# Mutating a minibinder against a polymerase beta nucleotidyltransferase domain

The starting design is an 88-residue helical minibinder, modelled against a polymerase beta nucleotidyltransferase domain-containing protein from Bacillota.

Target sequence: MEQAIISINEIKTKLFPIFENAPVYRAILFGSYAKGNPTNISDIDILIDSKGELLNIDFYGVLEDITTQLGKCVDLFEITELKNNSAMQSVIEQEGIVLYDRQR

Starting design: NNENKVYSEEEIAIKLMKFLRYLLRLAKRKPEKLSKEGVQFVKEMLRELESGELKISNEEFKQVKNLPPMEKKAKLQKIRKRKKKKQQ

The binder's first helix lies along a helical stretch of the target that mixes hydrophobic and acidic side chains. Binder F19 rests against target I57 and Y60, and binder Y22 against Y60 and L63. Around them, binder K15, K18 and R25 form salt bridges with target D58, D65 and E64, respectively.

Further along the binder, F61 in helix 3, the loop from K65 to L67, and K72 in helix 4 gather around target N56 and I57, while binder P69 meets target Y60. All structures and binding outcomes here are computed, with no affinity measurement behind them.

## Step 1: Y22->M

The Y22->M variant looks, in the prediction, like a worse binder than the starting design. In helix 1, the tyrosine reaches target Y60 and L63, whereas methionine keeps only Y60. Further away, binder N66 gains a hydrogen bond to target N56, but the backbone bond from binder K65 to target I57 goes, as does the bond from binder K72 to N56. The cost could lie in the local packing or in these distant shifts. The mutation is dropped.

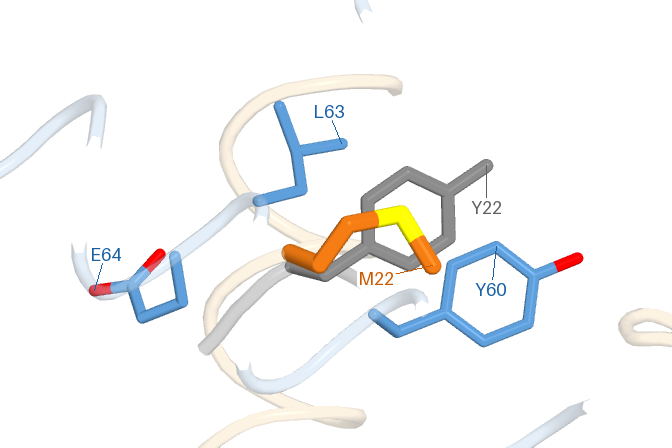
Y22->M beside target Y60, L63 and E64, with the old side chain in gray, the new one in orange and target residues in blue. Here and below, any dashes link polar atoms that lie close in one sampled model; some don't hold up in repeat predictions, and the text doesn't count them.

## Step 2: L16->F/R25->T

The L16->F/R25->T variant shows far poorer predicted binding than the starting design. Both positions are in helix 1, where L16 only grazes target I57, and R25 pairs with target E64 and leans on T67. The variant cannot be placed reliably on the target, so its contacts are unknown. Threonine cannot supply the salt bridge, and phenylalanine may crowd its neighbours, but this step does not separate the two effects. Neither mutation is kept.

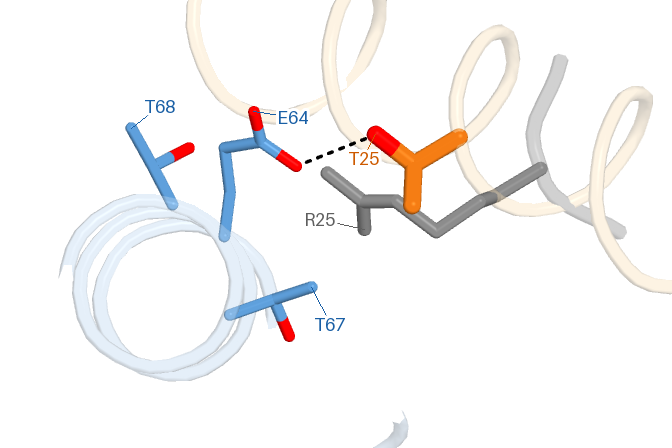
R25->T with target E64, T67 and T68.

## Step 3: F61->V

F61->V probably leaves the binder holding the target far less tightly than the starting design does, according to the prediction. The phenylalanine extends from helix 3 to target I57, and with valine no dependable bound arrangement emerges. A short, branched side chain plausibly leaves a gap beside I57, and it may also support the binder's own helices less well. F61 stays.

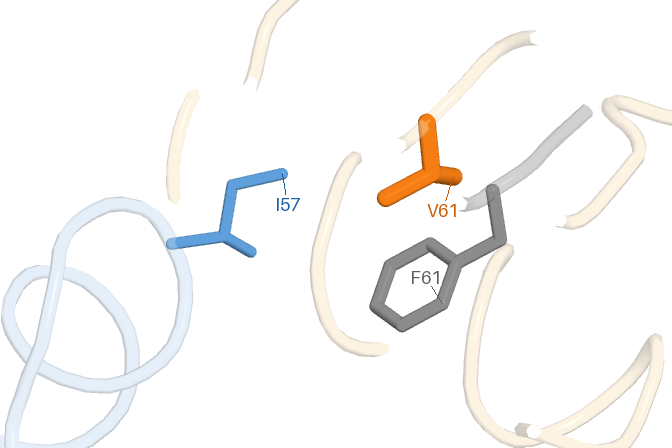
F61->V next to target I57.

## Step 4: V6->I

As modelled, the V6->I variant looks like a better binder than the starting design. Position 6 sits in a loop near the binder's N-terminus, and neither valine nor the slightly larger isoleucine makes lasting contact with the target. The contacts do not explain the gain. V6->I is carried forward, making this the best design so far.

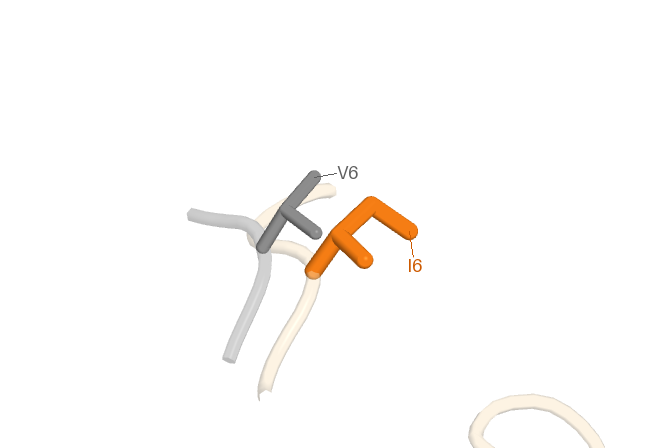
V6->I, with no target residue near enough to be drawn.

## Step 5: K72->M

The K72->M variant shows better computed binding than the best design so far. The lysine in binder helix 4 donates a hydrogen bond to target N56 and lies against I57. Methionine gives up that bond but keeps the I57 contact, and binder N66 picks up a hydrogen bond to N56. A likely reading is that a flexible, uncharged chain suits the hydrophobic surroundings of I57, where a charged tip would be costly to shield from water. K72->M joins V6->I.

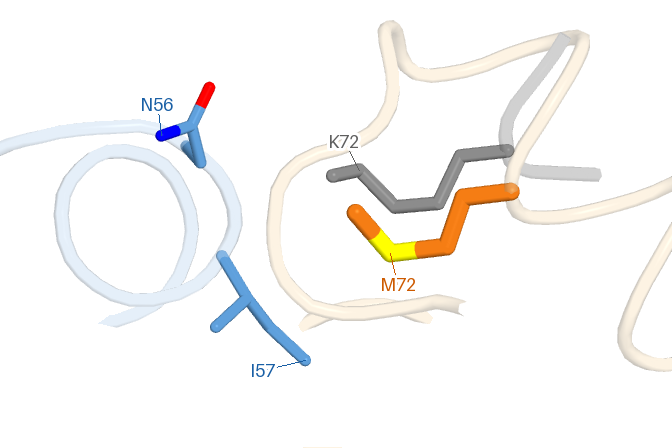
K72->M with target N56 and I57.

## Step 6: Y22->A/K65->E

Y22->A/K65->E is predicted to leave the binder gripping the target more tightly than the best design so far. Alanine gives up the tyrosine's packing against target Y60 and L63 and only brushes Y60 and E64. In the binder loop, E65 retains the backbone hydrogen bond with target I57 and also nestles against L55 and I57. Its neighbour N66 now touches L55 and trades its earlier bond to target N56 for hydrogen bonds involving each residue's backbone.

A more closely seated loop could account for the gain, though this step alone cannot assign it to either mutation. Both are carried forward.

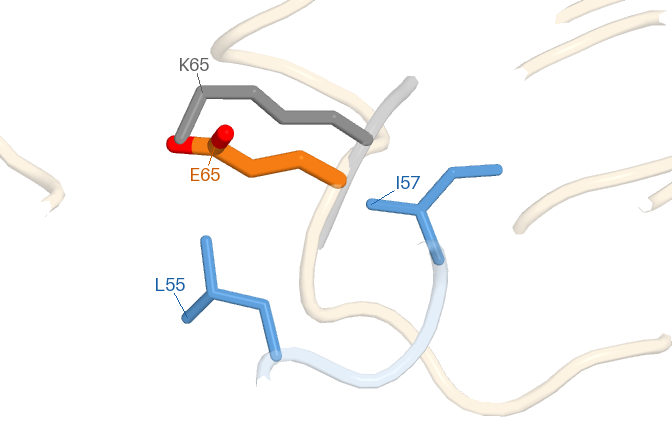
K65->E with target L55 and I57.

## Step 7: F19->D/N66->H

The F19->D/N66->H variant looks like a far worse binder in the calculation than the best design so far. Beforehand, F19 in helix 1 covers target I57 and Y60, while N66 in the binder loop touches L55 and hydrogen-bonds with N56. Afterwards, the binder's position is too uncertain to read contacts from. A carboxylate on a hydrophobic patch is a natural suspect, but the bulkier histidine could also upset the loop. Both mutations are discarded.

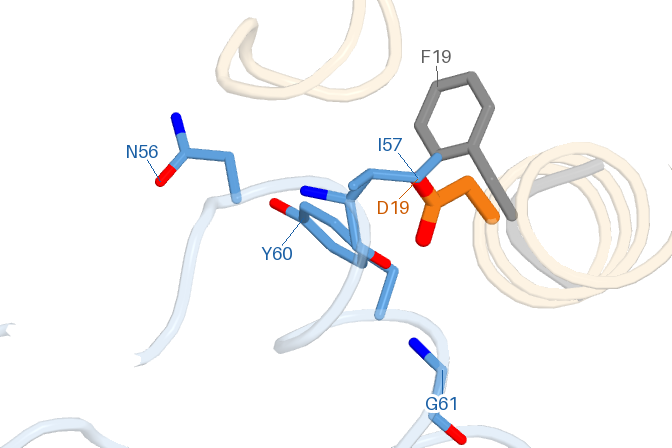
F19->D, with the variant laid onto the earlier design's pose, near target N56, I57, Y60 and G61.

## Step 8: M72->F

The M72->F variant shows much poorer predicted binding than the best design so far. Binder M72 now lies against both target N56 and I57, and phenylalanine keeps only I57. Binder E65 loses its backbone hydrogen bond and packing with I57, and binder N66 comes away from target L55, although binder K15 gains a contact with I57. The rigid ring seems to dislodge the neighbouring loop, which suggests that hydrophobicity alone is not enough here. M72 stays.

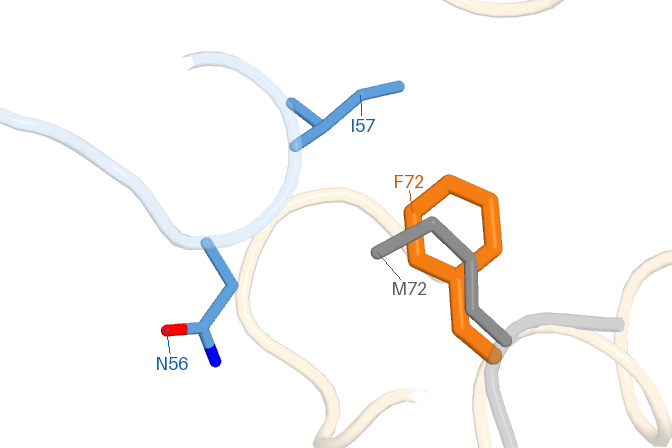
M72->F beside target N56 and I57.

## Step 9: A22->Y

A22->Y probably leaves predicted binding about as tight as in the best design so far. The restored tyrosine in helix 1 again meets target Y60 and L63, where alanine only skims Y60 and E64, yet the extra packing brings no evident benefit. A22 is retained.

Because this undoes half of step 6 at no apparent cost, it points to K65->E as the source of that gain. It also makes the lost L63 contact a weak explanation for step 1, since alanine lacks it too, albeit in a different sequence background.

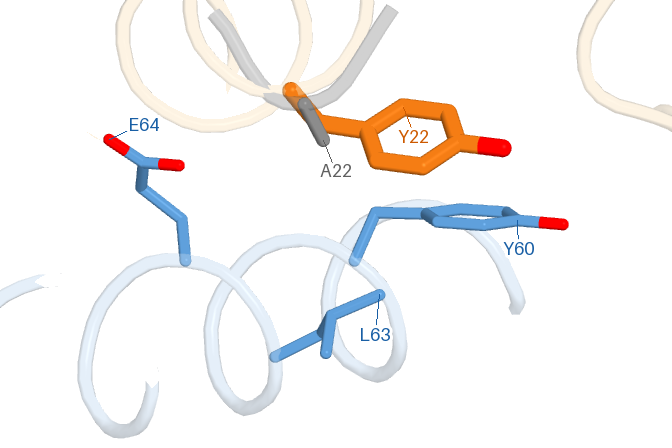
A22->Y with target Y60, L63 and E64.

## Step 10: N2->H/R25->H

The modelled N2->H/R25->H variant looks like neither a better nor a worse binder than the best design so far. N2, in the binder's N-terminal loop, has only a glancing contact with target E53 and L55, and histidine there makes no persistent contact. At binder position 25, histidine replaces the salt bridge to target E64 with a hydrogen bond and still rests on T67. That polar contact may be an adequate substitute, unless the two mutations offset each other. Neither is adopted.

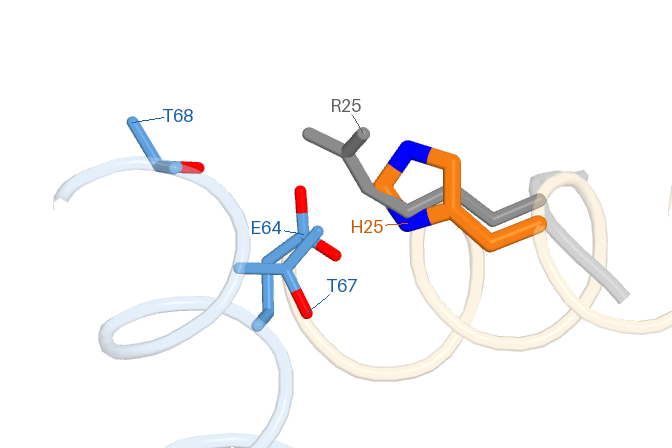
R25->H with target E64, T67 and T68.

## Step 11: K18->Y/E65->K

The K18->Y/E65->K variant shows far weaker computed binding than the best design so far. K18 in helix 1 runs across target G61, E64 and D65 and forms a salt bridge with D65. Tyrosine loses that bridge and lies on Y60, G61 and E64 instead. Binder P69 loses its own contact with Y60, while binder R21 gains a salt bridge to E64. In the binder loop, K65 keeps the backbone bond and packing with target I57 but no longer touches L55.

Reversing the apparently useful K65->E may explain part of the drop, and removing a positive charge from an acidic surface may add to it. Their shares are unresolved, and both mutations are dropped.

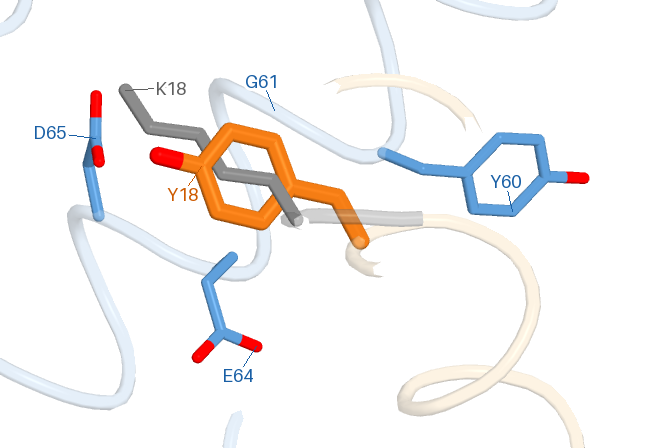
K18->Y with target Y60, G61, E64 and D65.

## Step 12: R25->Y

R25->Y is expected to leave the binder attached about as tightly as the best design so far. Tyrosine gives up the salt bridge to target E64, keeps T67, and adds packing against L63 and a hydrogen bond to the backbone of V74. Nearby, binder L26 reaches target Y60 and L63, and binder R29 also bonds to the V74 backbone. The new contacts appear to compensate for the lost ion pair without surpassing it. R25 stays.

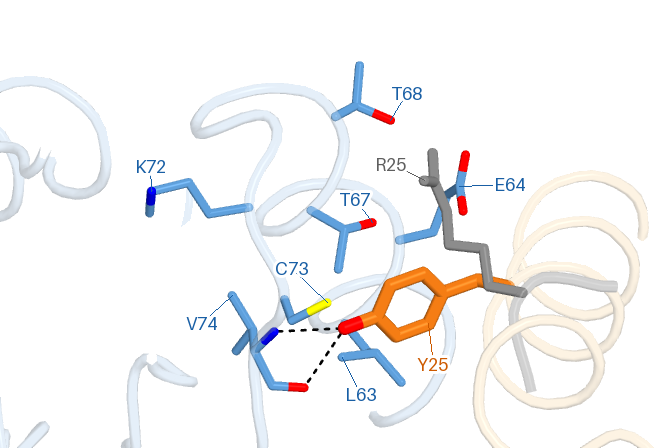
R25->Y among target residues including L63, E64, T67 and V74.

## Step 13: L16->Q

In the prediction, the L16->Q variant looks like a much worse binder than the best design so far. The leucine in helix 1 makes only marginal contact with target I57, and glutamine has no stable target contact, so the interface alone hardly explains so large a loss. L16 may instead belong to the binder's hydrophobic core, holding the contact residues in place. That would also fit step 2, if phenylalanine is too large for the same space. L16 is kept.

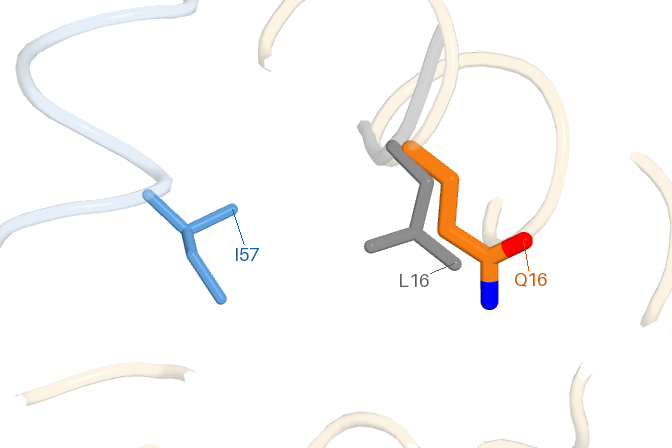
L16->Q near target I57.

## Step 14: N66->D

The N66->D variant shows essentially unchanged predicted binding relative to the best design so far. Aspartate has nearly the shape of asparagine and reproduces its contacts from the binder loop, touching target L55 and keeping the backbone-mediated hydrogen bonds with N56. For this pair, preserved geometry seems to matter more than charge. The mutation is not carried forward.

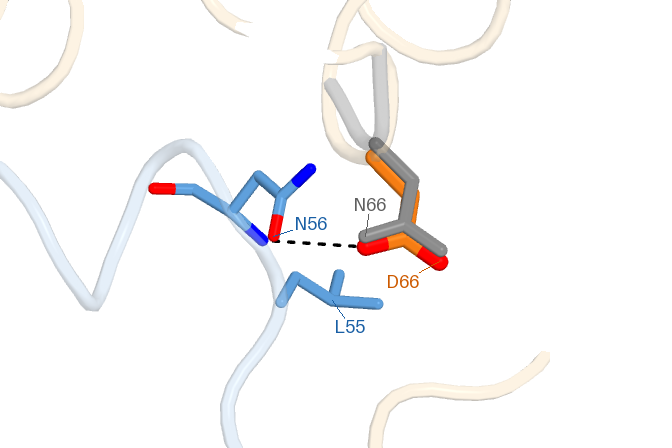
N66->D with target L55 and N56.

## Step 15: M72->L

M72->L probably leaves the binder far more loosely bound than the best design so far, going by the calculation. From helix 4, leucine touches target I57 but misses N56, which methionine reaches. Binder E65 loses its packing against target L55 and I57, and binder N66 loses its bond to the N56 backbone. As with phenylalanine, the loop suffers, suggesting that this space suits a slender, unbranched chain. M72 stays.

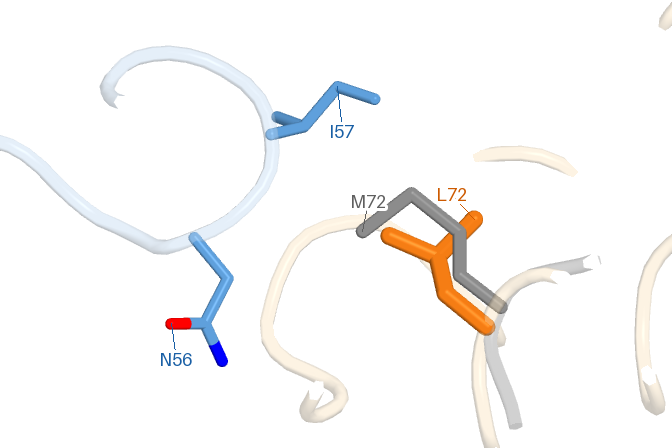
M72->L beside target N56 and I57.

## Step 16: F19->D

As computed, the F19->D variant looks like a far worse binder than the best design so far. The helix 1 ring that covers target I57 and Y60 is gone, and no trustworthy placement on the target remains. Aspartate presumably removes hydrophobic packing while bringing a negative charge close to an acidic surface. This mutation is enough by itself to produce a loss like that in step 7, which leaves the effect of N66->H unknown. F19 is retained.

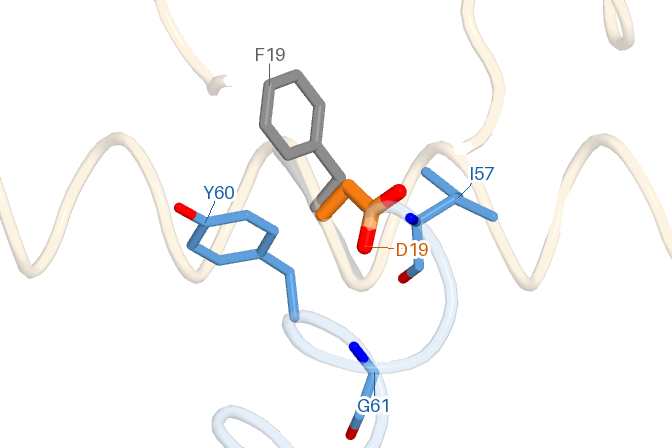
F19->D, with the variant superimposed on the earlier design's pose, near target I57, Y60 and G61.

## The final design: V6->I/Y22->A/K65->E/K72->M

The best design overall is the one reached in step 6. It is predicted to bind far better than the starting design, and its interface is modelled with confidence.

Final sequence: NNENKIYSEEEIAIKLMKFLRALLRLAKRKPEKLSKEGVQFVKEMLRELESGELKISNEEFKQVENLPPMEMKAKLQKIRKRKKKKQQ

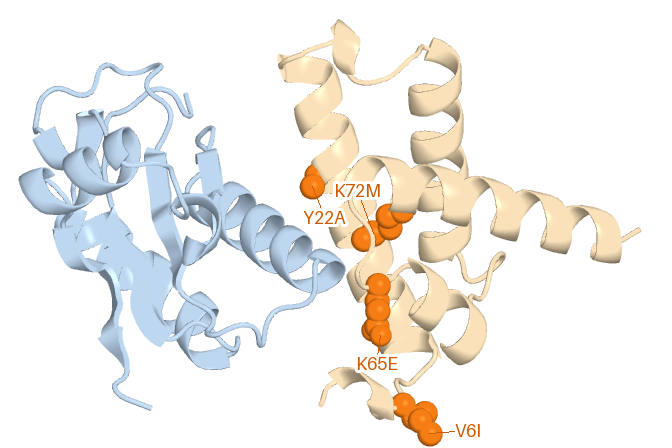
The whole final complex, with the target in pale blue, the binder in pale orange and side chains that differ from the start as orange spheres.

## What this target wants from a binder

The predictions favor hydrophobic cover for target I57 and Y60, supplied by binder F19, F61, P69 and M72. Aromatic rings suit positions 19 and 61, while flexible methionine fares best of the residues tried at 72. Beside them, the binder loop from 65 to 67 hydrogen-bonds to target N56 and I57 and rests on L55. Glutamate appears preferable to lysine at 65, and either asparagine or aspartate serves at 66.

Around this centre, basic binder residues meet target acids: K15 with D58, K18 with D65, R25 with E64, and R29 with D43 and D75. Of these, only R25 is mutated alone, and tyrosine does about as well there. Binder position 22 accepts alanine or tyrosine, and isoleucine is favored at 6 for reasons the contacts do not reveal.

The predictions argue against aspartate at binder position 19, valine at 61, a ring or branched chain at 72, and methionine at 22, at least in the starting background. They also favor keeping L16, which seems to matter despite scarcely reaching the target.